# Shaping a minibinder against FliW

The target is the flagellar assembly factor FliW from an unclassified member of the Armatimonadota, and the sequence used may cover only one domain. Its binding site combines strands, neighboring loops and a short stretch of helix.

Target sequence: MRIDTTRFGVVEIDDSSIIRMPRGPLGFEDRTSYCLIQHRPDTSFRWLQSTEDPRLAFVVVDPSEFFSDYEIELTDADVERLSLESAEDAMVLVIATVAENGAEVTVNLLAPIVINSKNLVGMQVVLQDNRYSVKHPLATQSKGDCSQETADSHPAAQTKAA

Starting minibinder, 87 residues: SVYERMKRVLEDIREGRYKSIREASDRLEDLIAELLKRGTRRNKELMKEILGVMANVINYVKRNGREEAVEYLKDVYIYGVILLKMN

In silico complex, binder last:
Amino acid sequence: MRIDTTRFGVVEIDDSSIIRMPRGPLGFEDRTSYCLIQHRPDTSFRWLQSTEDPRLAFVVVDPSEFFSDYEIELTDADVERLSLESAEDAMVLVIATVAENGAEVTVNLLAPIVINSKNLVGMQVVLQDNRYSVKHPLATQSKGDCSQETADSHPAAQTKAA
Amino acid sequence: SVYERMKRVLEDIREGRYKSIREASDRLEDLIAELLKRGTRRNKELMKEILGVMANVINYVKRNGREEAVEYLKDVYIYGVILLKMN
């Protein structure tokens, strides 16, 4: 199928590769159909592009490329919603954004996108683990500690880790 | 040099000297990939400097209400950070 995108123009995608998110990402729950686009062949990030809204796309990365200790625990309800039969069927992606100051890339480790690779049903899961941050800096040199830095009055904890 | 060409592309983007922000952004991404093809210490340092220049250009075009350019430059910034991490 062909879809319009503001970023890439018209893109041709396989109908069999469409990801269905019955409740879309937070803030976009009524957008339920997506595809993954790798714009450049040498990149590790992809676009989670809405097939319904040409202007809606999220930059996503595989957190295991950056955080060796990142792990998620899905609730029984999440497993049921995704129809997951085993953990190896779960593809885990995190949304990357540029901070408001334009000088830092952050990833949402608290609310990964989880996709069942067998049926291509996905959802954004808000983890019940308070170790993880919504705006975790993307580490550049080492697979680092992905635990949430404490309260916003202690940015020094993240600075010390840097 | 690749570094000087990247600075020239960024200056052109800042001043609006392009016909297509998508093409200018693609050019910048090509230059990032070329610079980091050999992830030498010097090339990594130059890339960090380019990220700083890019952040300043993002803020400039944002203050001037050029929202489309802001979105493209943010994407290039993310690409640069990821590629730097991979090297």

All structures and outcomes here come from computation, and none is measured. Each variant is compared with the running best, which is initially the starting design. Swaps are always in the binder, and target residues are identified as such.

## 1. Lys74Met

Suppose Lys74Met were present: would the design become a poorer binder? Yes, it is predicted to be poorer. Lys74, in the binder's helix 4, rests against target Val98. Methionine might seem a natural partner for valine, yet the variant has no reliable modelled pose, so the contacts cannot explain the loss.

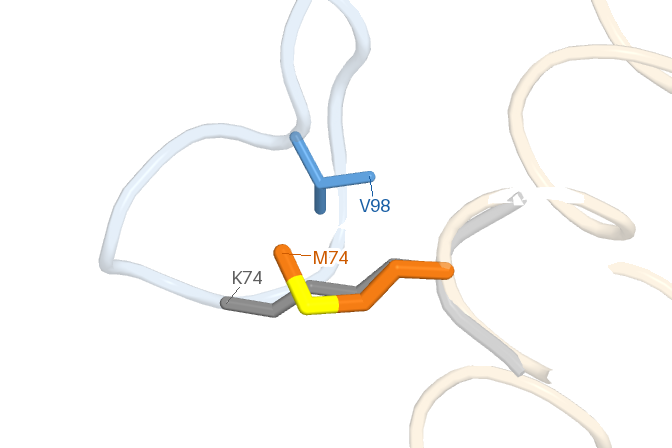
Lys74Met beside target Val98, with the old side chain gray, the new one orange and target residues blue. Each close-up shows one of several predicted models, with close polar atoms joined by dashes; the text follows the consensus of the predictions, so the two can differ.

## 2. Asp30Glu

How is binding affected by Asp30Glu? Negatively, the prediction says. Binder Asp30, in helix 2, forms a salt bridge with target Arg40. Glutamate keeps the charge but reaches one carbon farther. That length may fit poorly, although the variant's placement is too uncertain to tell.

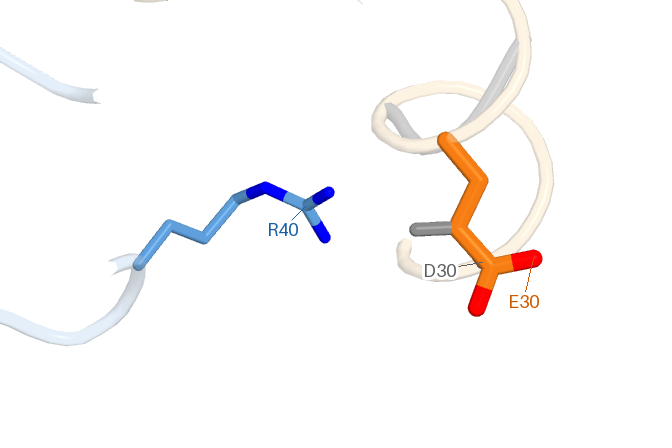
Asp30Glu near target Arg40, with the variant laid onto the earlier pose.

## 3. Asp30Glu/Tyr72Trp/Tyr79Arg

What impact does Asp30Glu/Tyr72Trp/Tyr79Arg have on binding strength? Predicted strength is about the same, and the starting design stays. Besides the Asp30 salt bridge, the swaps remove a hydrogen bond from binder Tyr72 to the backbone of target Thr6. They also remove binder Tyr79, which lies against target Arg40, Thr43 and Phe45 and hydrogen-bonds to target Asp42. None of the replacements finds a steady partner, and the binder sits differently, so the tie says little about the original contacts.

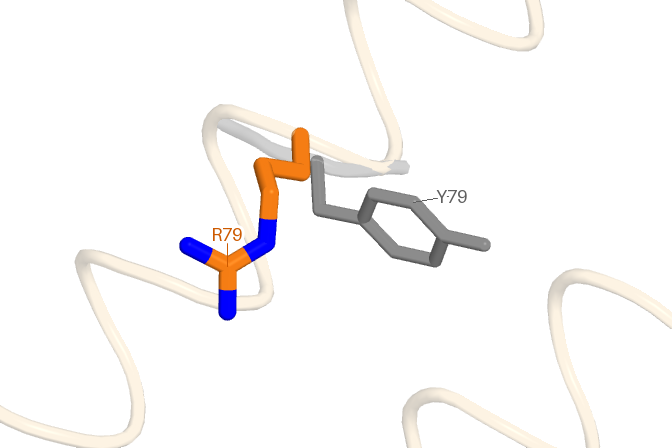
Tyr79Arg, with the old binder laid onto the new pose and no target residue near enough to draw.

## 4. Lys48Arg/Tyr72Phe/Ile82Val

Does Lys48Arg/Tyr72Phe/Ile82Val strengthen binding? Yes, predicted binding is far stronger, and this variant becomes the running best.

In binder helix 3, Lys48 has no lasting contact, whereas arginine grazes target Thr140 and Gln141. Binder Phe72, lacking tyrosine's hydroxyl, gives up the bond to target Thr6 and leans on target Arg7. Binder Ile82 touches target Phe45, Val61 and Phe66, and the smaller valine keeps only the last. Elsewhere, binder Asp26 gains a hydrogen bond to target His39. Trimming side chains may let the helices settle more comfortably, but no single swap can take the credit.

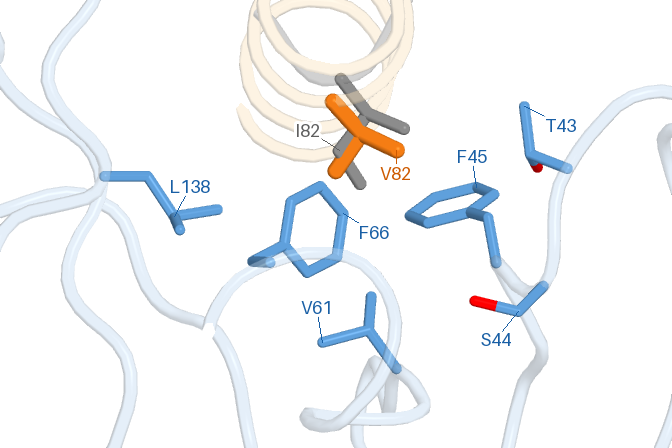
Ile82Val among target Phe45, Val61, Phe66 and Leu138.

## 5. Phe72Met

Suppose the binder carried Phe72Met: would it bind more poorly? No, it is predicted to do about as well, and phenylalanine stays. Both side chains lie against target Arg7, suggesting that a flexible nonpolar group can stand in for the ring.

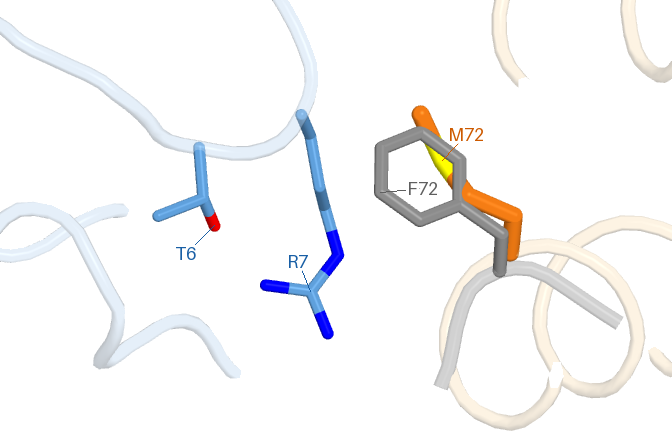
Phe72Met beside target Thr6 and Arg7.

## 6. Arg22Tyr/Arg48Gln/Glu71Trp

How does binding respond to Arg22Tyr/Arg48Gln/Glu71Trp? It is predicted to suffer greatly. Binder Arg22 rests on target Phe8 and hydrogen-bonds to its backbone, while tyrosine loses that bond and meets target Arg7 instead. Binder Gln48 sits against target Thr140, and binder position 71 trades a faint contact with target Arg7 for one with target Arg55. A new salt bridge between binder Asp26 and target Arg40 does not make up the difference. The lost backbone bond may matter, but it is not tested alone.

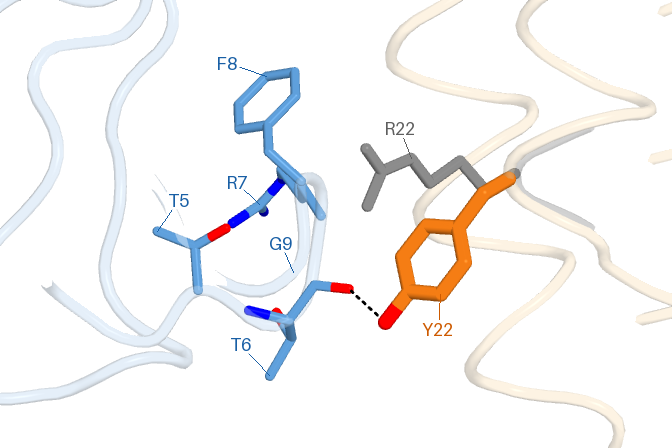
Arg22Tyr beside target residues Thr5 through Gly9.

## 7. Asp75Gln

What does Asp75Gln do to binding strength? Computed strength falls sharply. Binder Asp75 makes a salt bridge with target Arg7 and nestles against target Trp47. Glutamine is longer and neutral, and the variant cannot be placed with confidence. Losing the charge pair is a plausible cause.

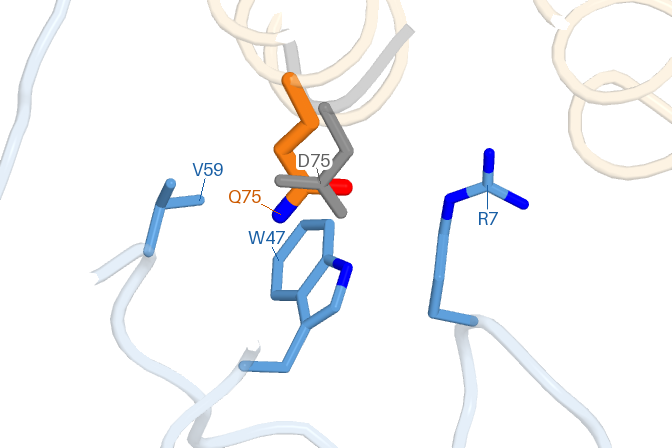
Asp75Gln with target Arg7, Trp47 and Val59.

## 8. Tyr77Thr

Does Tyr77Thr make binding stronger? No, it is predicted to get much weaker. Binder Tyr77 covers target Ala103 and Val105 and hydrogen-bonds to that alanine's backbone. No dependable pose emerges with threonine, which also has a hydroxyl but probably lacks the reach and surface to replace the ring.

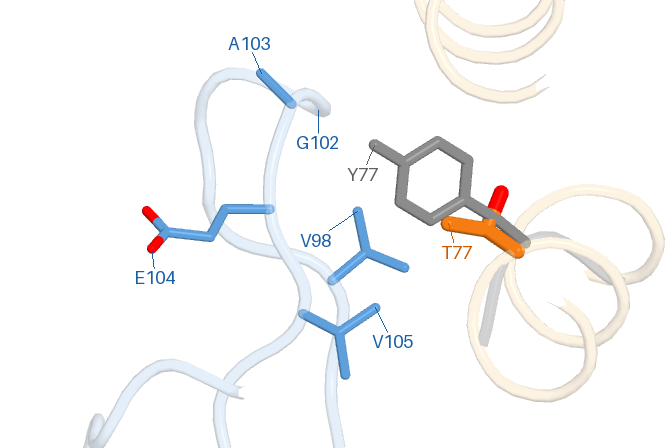
Tyr77Thr laid onto the earlier pose, near target Val98, Ala103, Glu104 and Val105.

## 9. Asp30Pro/Arg48Glu

Suppose Asp30Pro/Arg48Glu were introduced: would the binder be poorer? Yes, far poorer by prediction, with no trustworthy pose. Proline cannot form the salt bridge to target Arg40 and tends to disrupt helices. Glutamate reverses the binder's charge beside target Thr140 and Gln141. Either swap could be responsible.

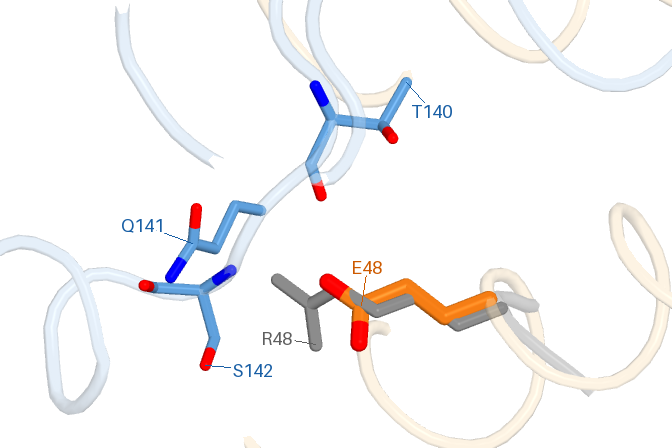
Arg48Glu near target Thr140, Gln141 and Ser142.

## 10. Glu29Met/Tyr77Lys/Lys85Arg

How is binding affected by Glu29Met/Tyr77Lys/Lys85Arg? Very negatively, according to the prediction. In the running best, binder Glu29 hydrogen-bonds to target His39 and pairs with target Arg40, while binder Lys85 lies against target Phe66 and Ala139. The variant's pose is uncertain, so its contacts are unknown. Losing the binder's Tyr77 ring is a reasonable suspect, given the result with threonine.

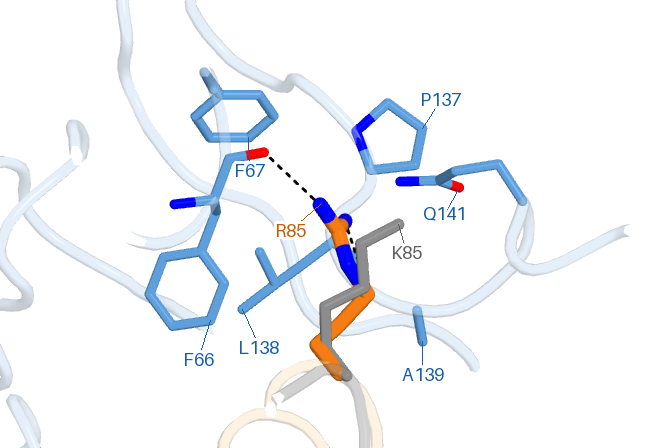
Lys85Arg near target Phe66, Leu138 and Ala139.

## 11. Ala55Thr/Asp75Ile

What is the impact of Ala55Thr/Asp75Ile on binding strength? Predicted strength drops steeply. Binder Ala55 only brushes target Gly102, whereas threonine bonds to that backbone and also meets target Ala103. Binder Ile75 fits against target Arg7, Phe45 and Trp47 but cannot form a salt bridge.

Elsewhere, binder Lys85 gains contact with target Thr140, while binder Arg22, Asp26 and Ile78 lose contacts with target Phe8, His39 and Ala96, respectively. Read alongside Asp75Gln, this suggests that added packing does not replace the negative charge.

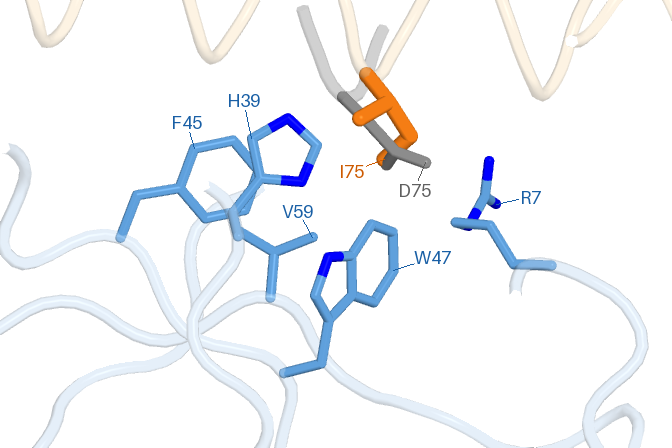
Asp75Ile among target Arg7, His39, Phe45, Trp47 and Val59.

## 12. Lys74Met

Does Lys74Met strengthen binding in the current running best? No, modelled binding becomes far weaker. Binder Lys74 still rests on target Val98, and methionine again leaves the pose unresolved. Lysine apparently supplies something beyond nonpolar contact, though the structure does not show what.

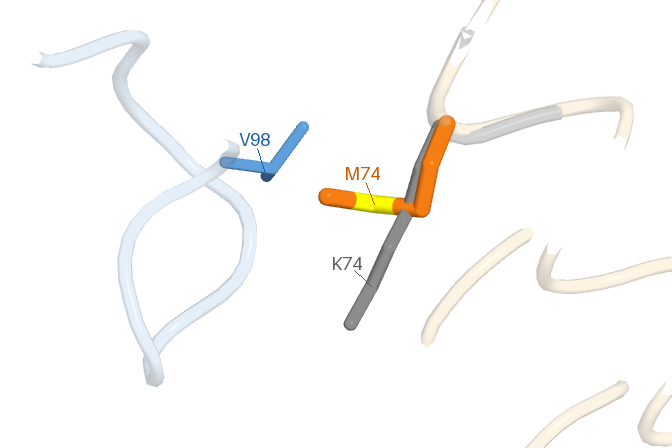
Lys74Met laid onto the earlier pose, beside target Val98.

## 13. Glu29Met

Suppose Glu29Met were made alone: would the design become a poorer binder? No, it is predicted to be a better one, and it becomes the running best. Methionine gives up glutamate's hydrogen bond to target His39 and salt bridge to target Arg40, but stays against that arginine and reaches target Trp47. Binder Leu83 also picks up target Thr43. Covering nonpolar surface seems worth more here than the polar bonds, and this swap alone is unlikely to explain variant 10.

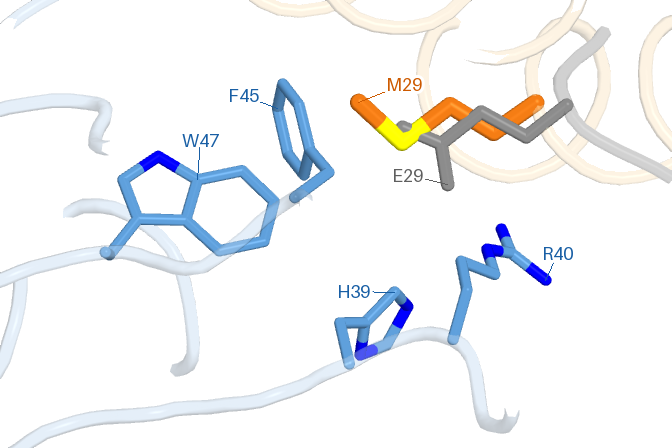
Glu29Met among target His39, Arg40, Phe45 and Trp47.

## 14. Asn59Phe/Phe72Leu/Asp75Ala

How does Asn59Phe/Phe72Leu/Asp75Ala affect binding? The predicted effect is strongly negative, and no convincing pose remains. Binder Asn59 only skims target Asn101 and Gly102, and binder Phe72 leans on target Arg7. Alanine removes binder Asp75's salt bridge to that arginine and its hydrogen bond to target Trp47. The loss fits the other replacements of this aspartate, although the accompanying swaps may contribute.

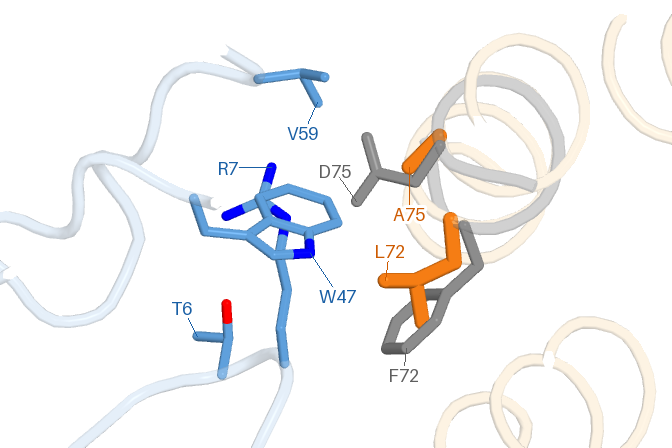
Asp75Ala and Phe72Leu with target Thr6, Arg7, Trp47 and Val59.

## 15. Ala33Glu/Lys85Arg

What happens to binding strength with Ala33Glu/Lys85Arg? Predicted strength increases, and both swaps join the running best. Binder Ala33 has no regular partner, but glutamate reaches target Arg40 to form a salt bridge. Binder Arg85 keeps lysine's contacts with target Phe66 and Ala139, hydrogen-bonds to their backbones and also touches target Leu138. Arginine's broad tip is well suited to backbone carbonyls. Both swaps plausibly help, but their shares cannot be separated.

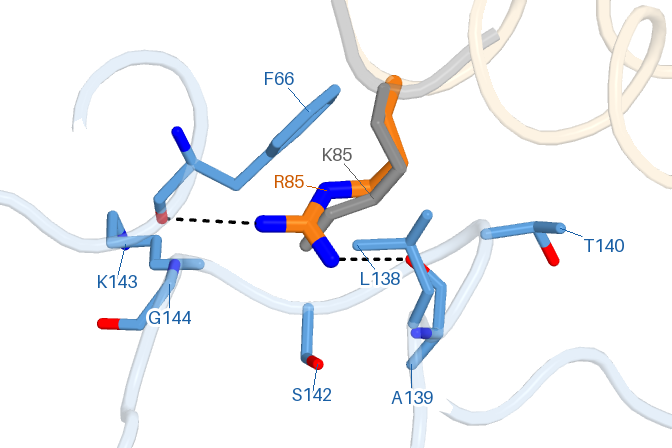
Lys85Arg with target Phe66, Leu138, Ala139 and Thr140.

## 16. Lys74Glu/Val81Ile

Does Lys74Glu/Val81Ile tighten binding? No, binding is expected to be much weaker. Binder Glu74 still meets target Val98, but with the opposite charge. Binder Ile81 keeps valine's contacts with target Val105 and Leu138 while losing target Thr140, whose backbone also loses its bond to binder Arg48. The extra bulk may displace that loop, and losing the lysine may be costly, as with Lys74Met.

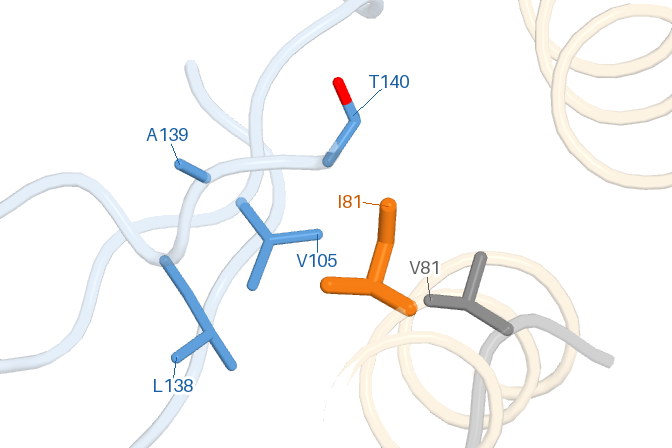
Val81Ile among target Val105, Leu138, Ala139 and Thr140.

## 17. Glu33Arg/Val82Ala

Suppose Glu33Arg/Val82Ala were present: would binding be poorer? Yes, it is predicted to be far poorer. Binder Arg33 finds a salt bridge with target Asp42 but puts a positive charge next to target Arg40. Binder Ala82 only grazes target Phe66 and Leu138, where valine sits against the phenylalanine. Repulsion and looser packing may both contribute.

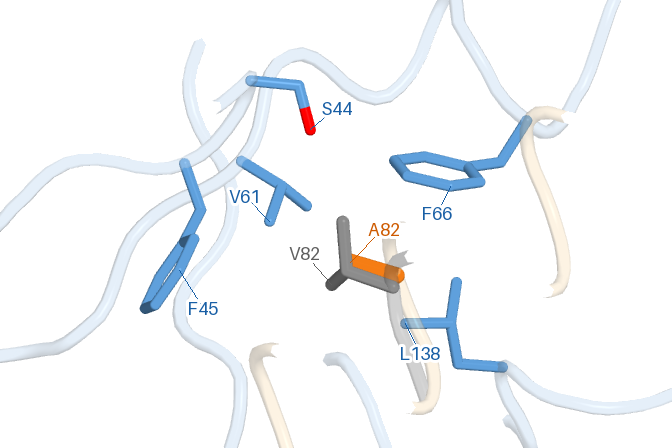
Val82Ala among target Phe45, Val61, Phe66 and Leu138.

## 18. Asp30Gln

How is binding affected by Asp30Gln? Hardly at all in the prediction, so aspartate stays. Glutamine keeps only a light touch on target Arg40, and binder Asp26 also loses its salt bridge there. Meanwhile, binder Glu33 gains contact with target Pro41, and binder Leu83 and Met86 with target Asp42. These contacts may compensate, and the charge at binder position 30 appears dispensable in this setting.

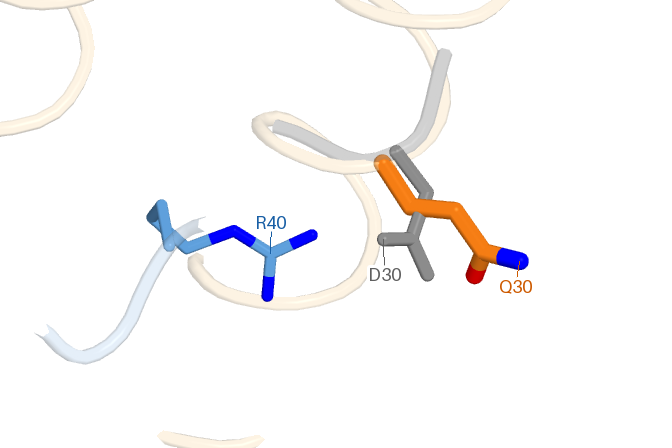
Asp30Gln beside target Arg40.

## What FliW wants from a binder

The best design overall is variant 15, which carries Glu29Met/Ala33Glu/Lys48Arg/Tyr72Phe/Ile82Val/Lys85Arg. Its predicted binding is far better than the starting design's, and its interface is modelled with confidence.

Final sequence: SVYERMKRVLEDIREGRYKSIREASDRLMDLIEELLKRGTRRNKELMREILGVMANVINYVKRNGREEAVEFLKDVYIYGVVLLRMN

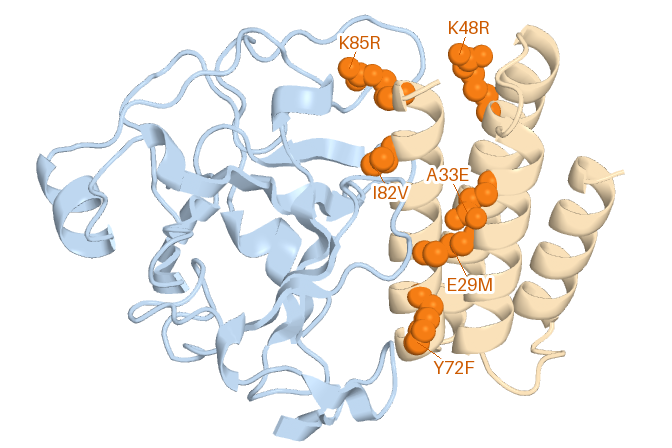
The whole final complex, with the target pale blue, the binder pale orange and side chains that differ from the start as orange spheres.

The predictions favor a binder whose helix 4 carries most of the interface. Binder Ile78, never varied here, lies on a largely nonpolar patch around target Phe45, Val59, Val98 and Val105. Single swaps most clearly support keeping binder Lys74 beside target Val98, binder Asp75 paired with target Arg7, and binder Tyr77 reaching the backbone of target Ala103. At binder position 72, phenylalanine and methionine serve about equally.

Combined swaps give more tentative support to valines at binder positions 81 and 82, and to arginines at 48 and 85 that bond to the target's backbone. On binder helix 2, the predictions favor a nonpolar Met29 against target Trp47, with acidic neighbors such as binder Glu33 around target Arg40. Binder position 30 accepts aspartate or glutamine.

The predictions argue against replacing binder Lys74, Asp75 or Tyr77, and against Asp30Glu on its own. With less certainty, they also disfavor losing binder Arg22, a proline in helix 2, a positive charge at position 33, extra bulk at 81 and a side chain as small as alanine at 82.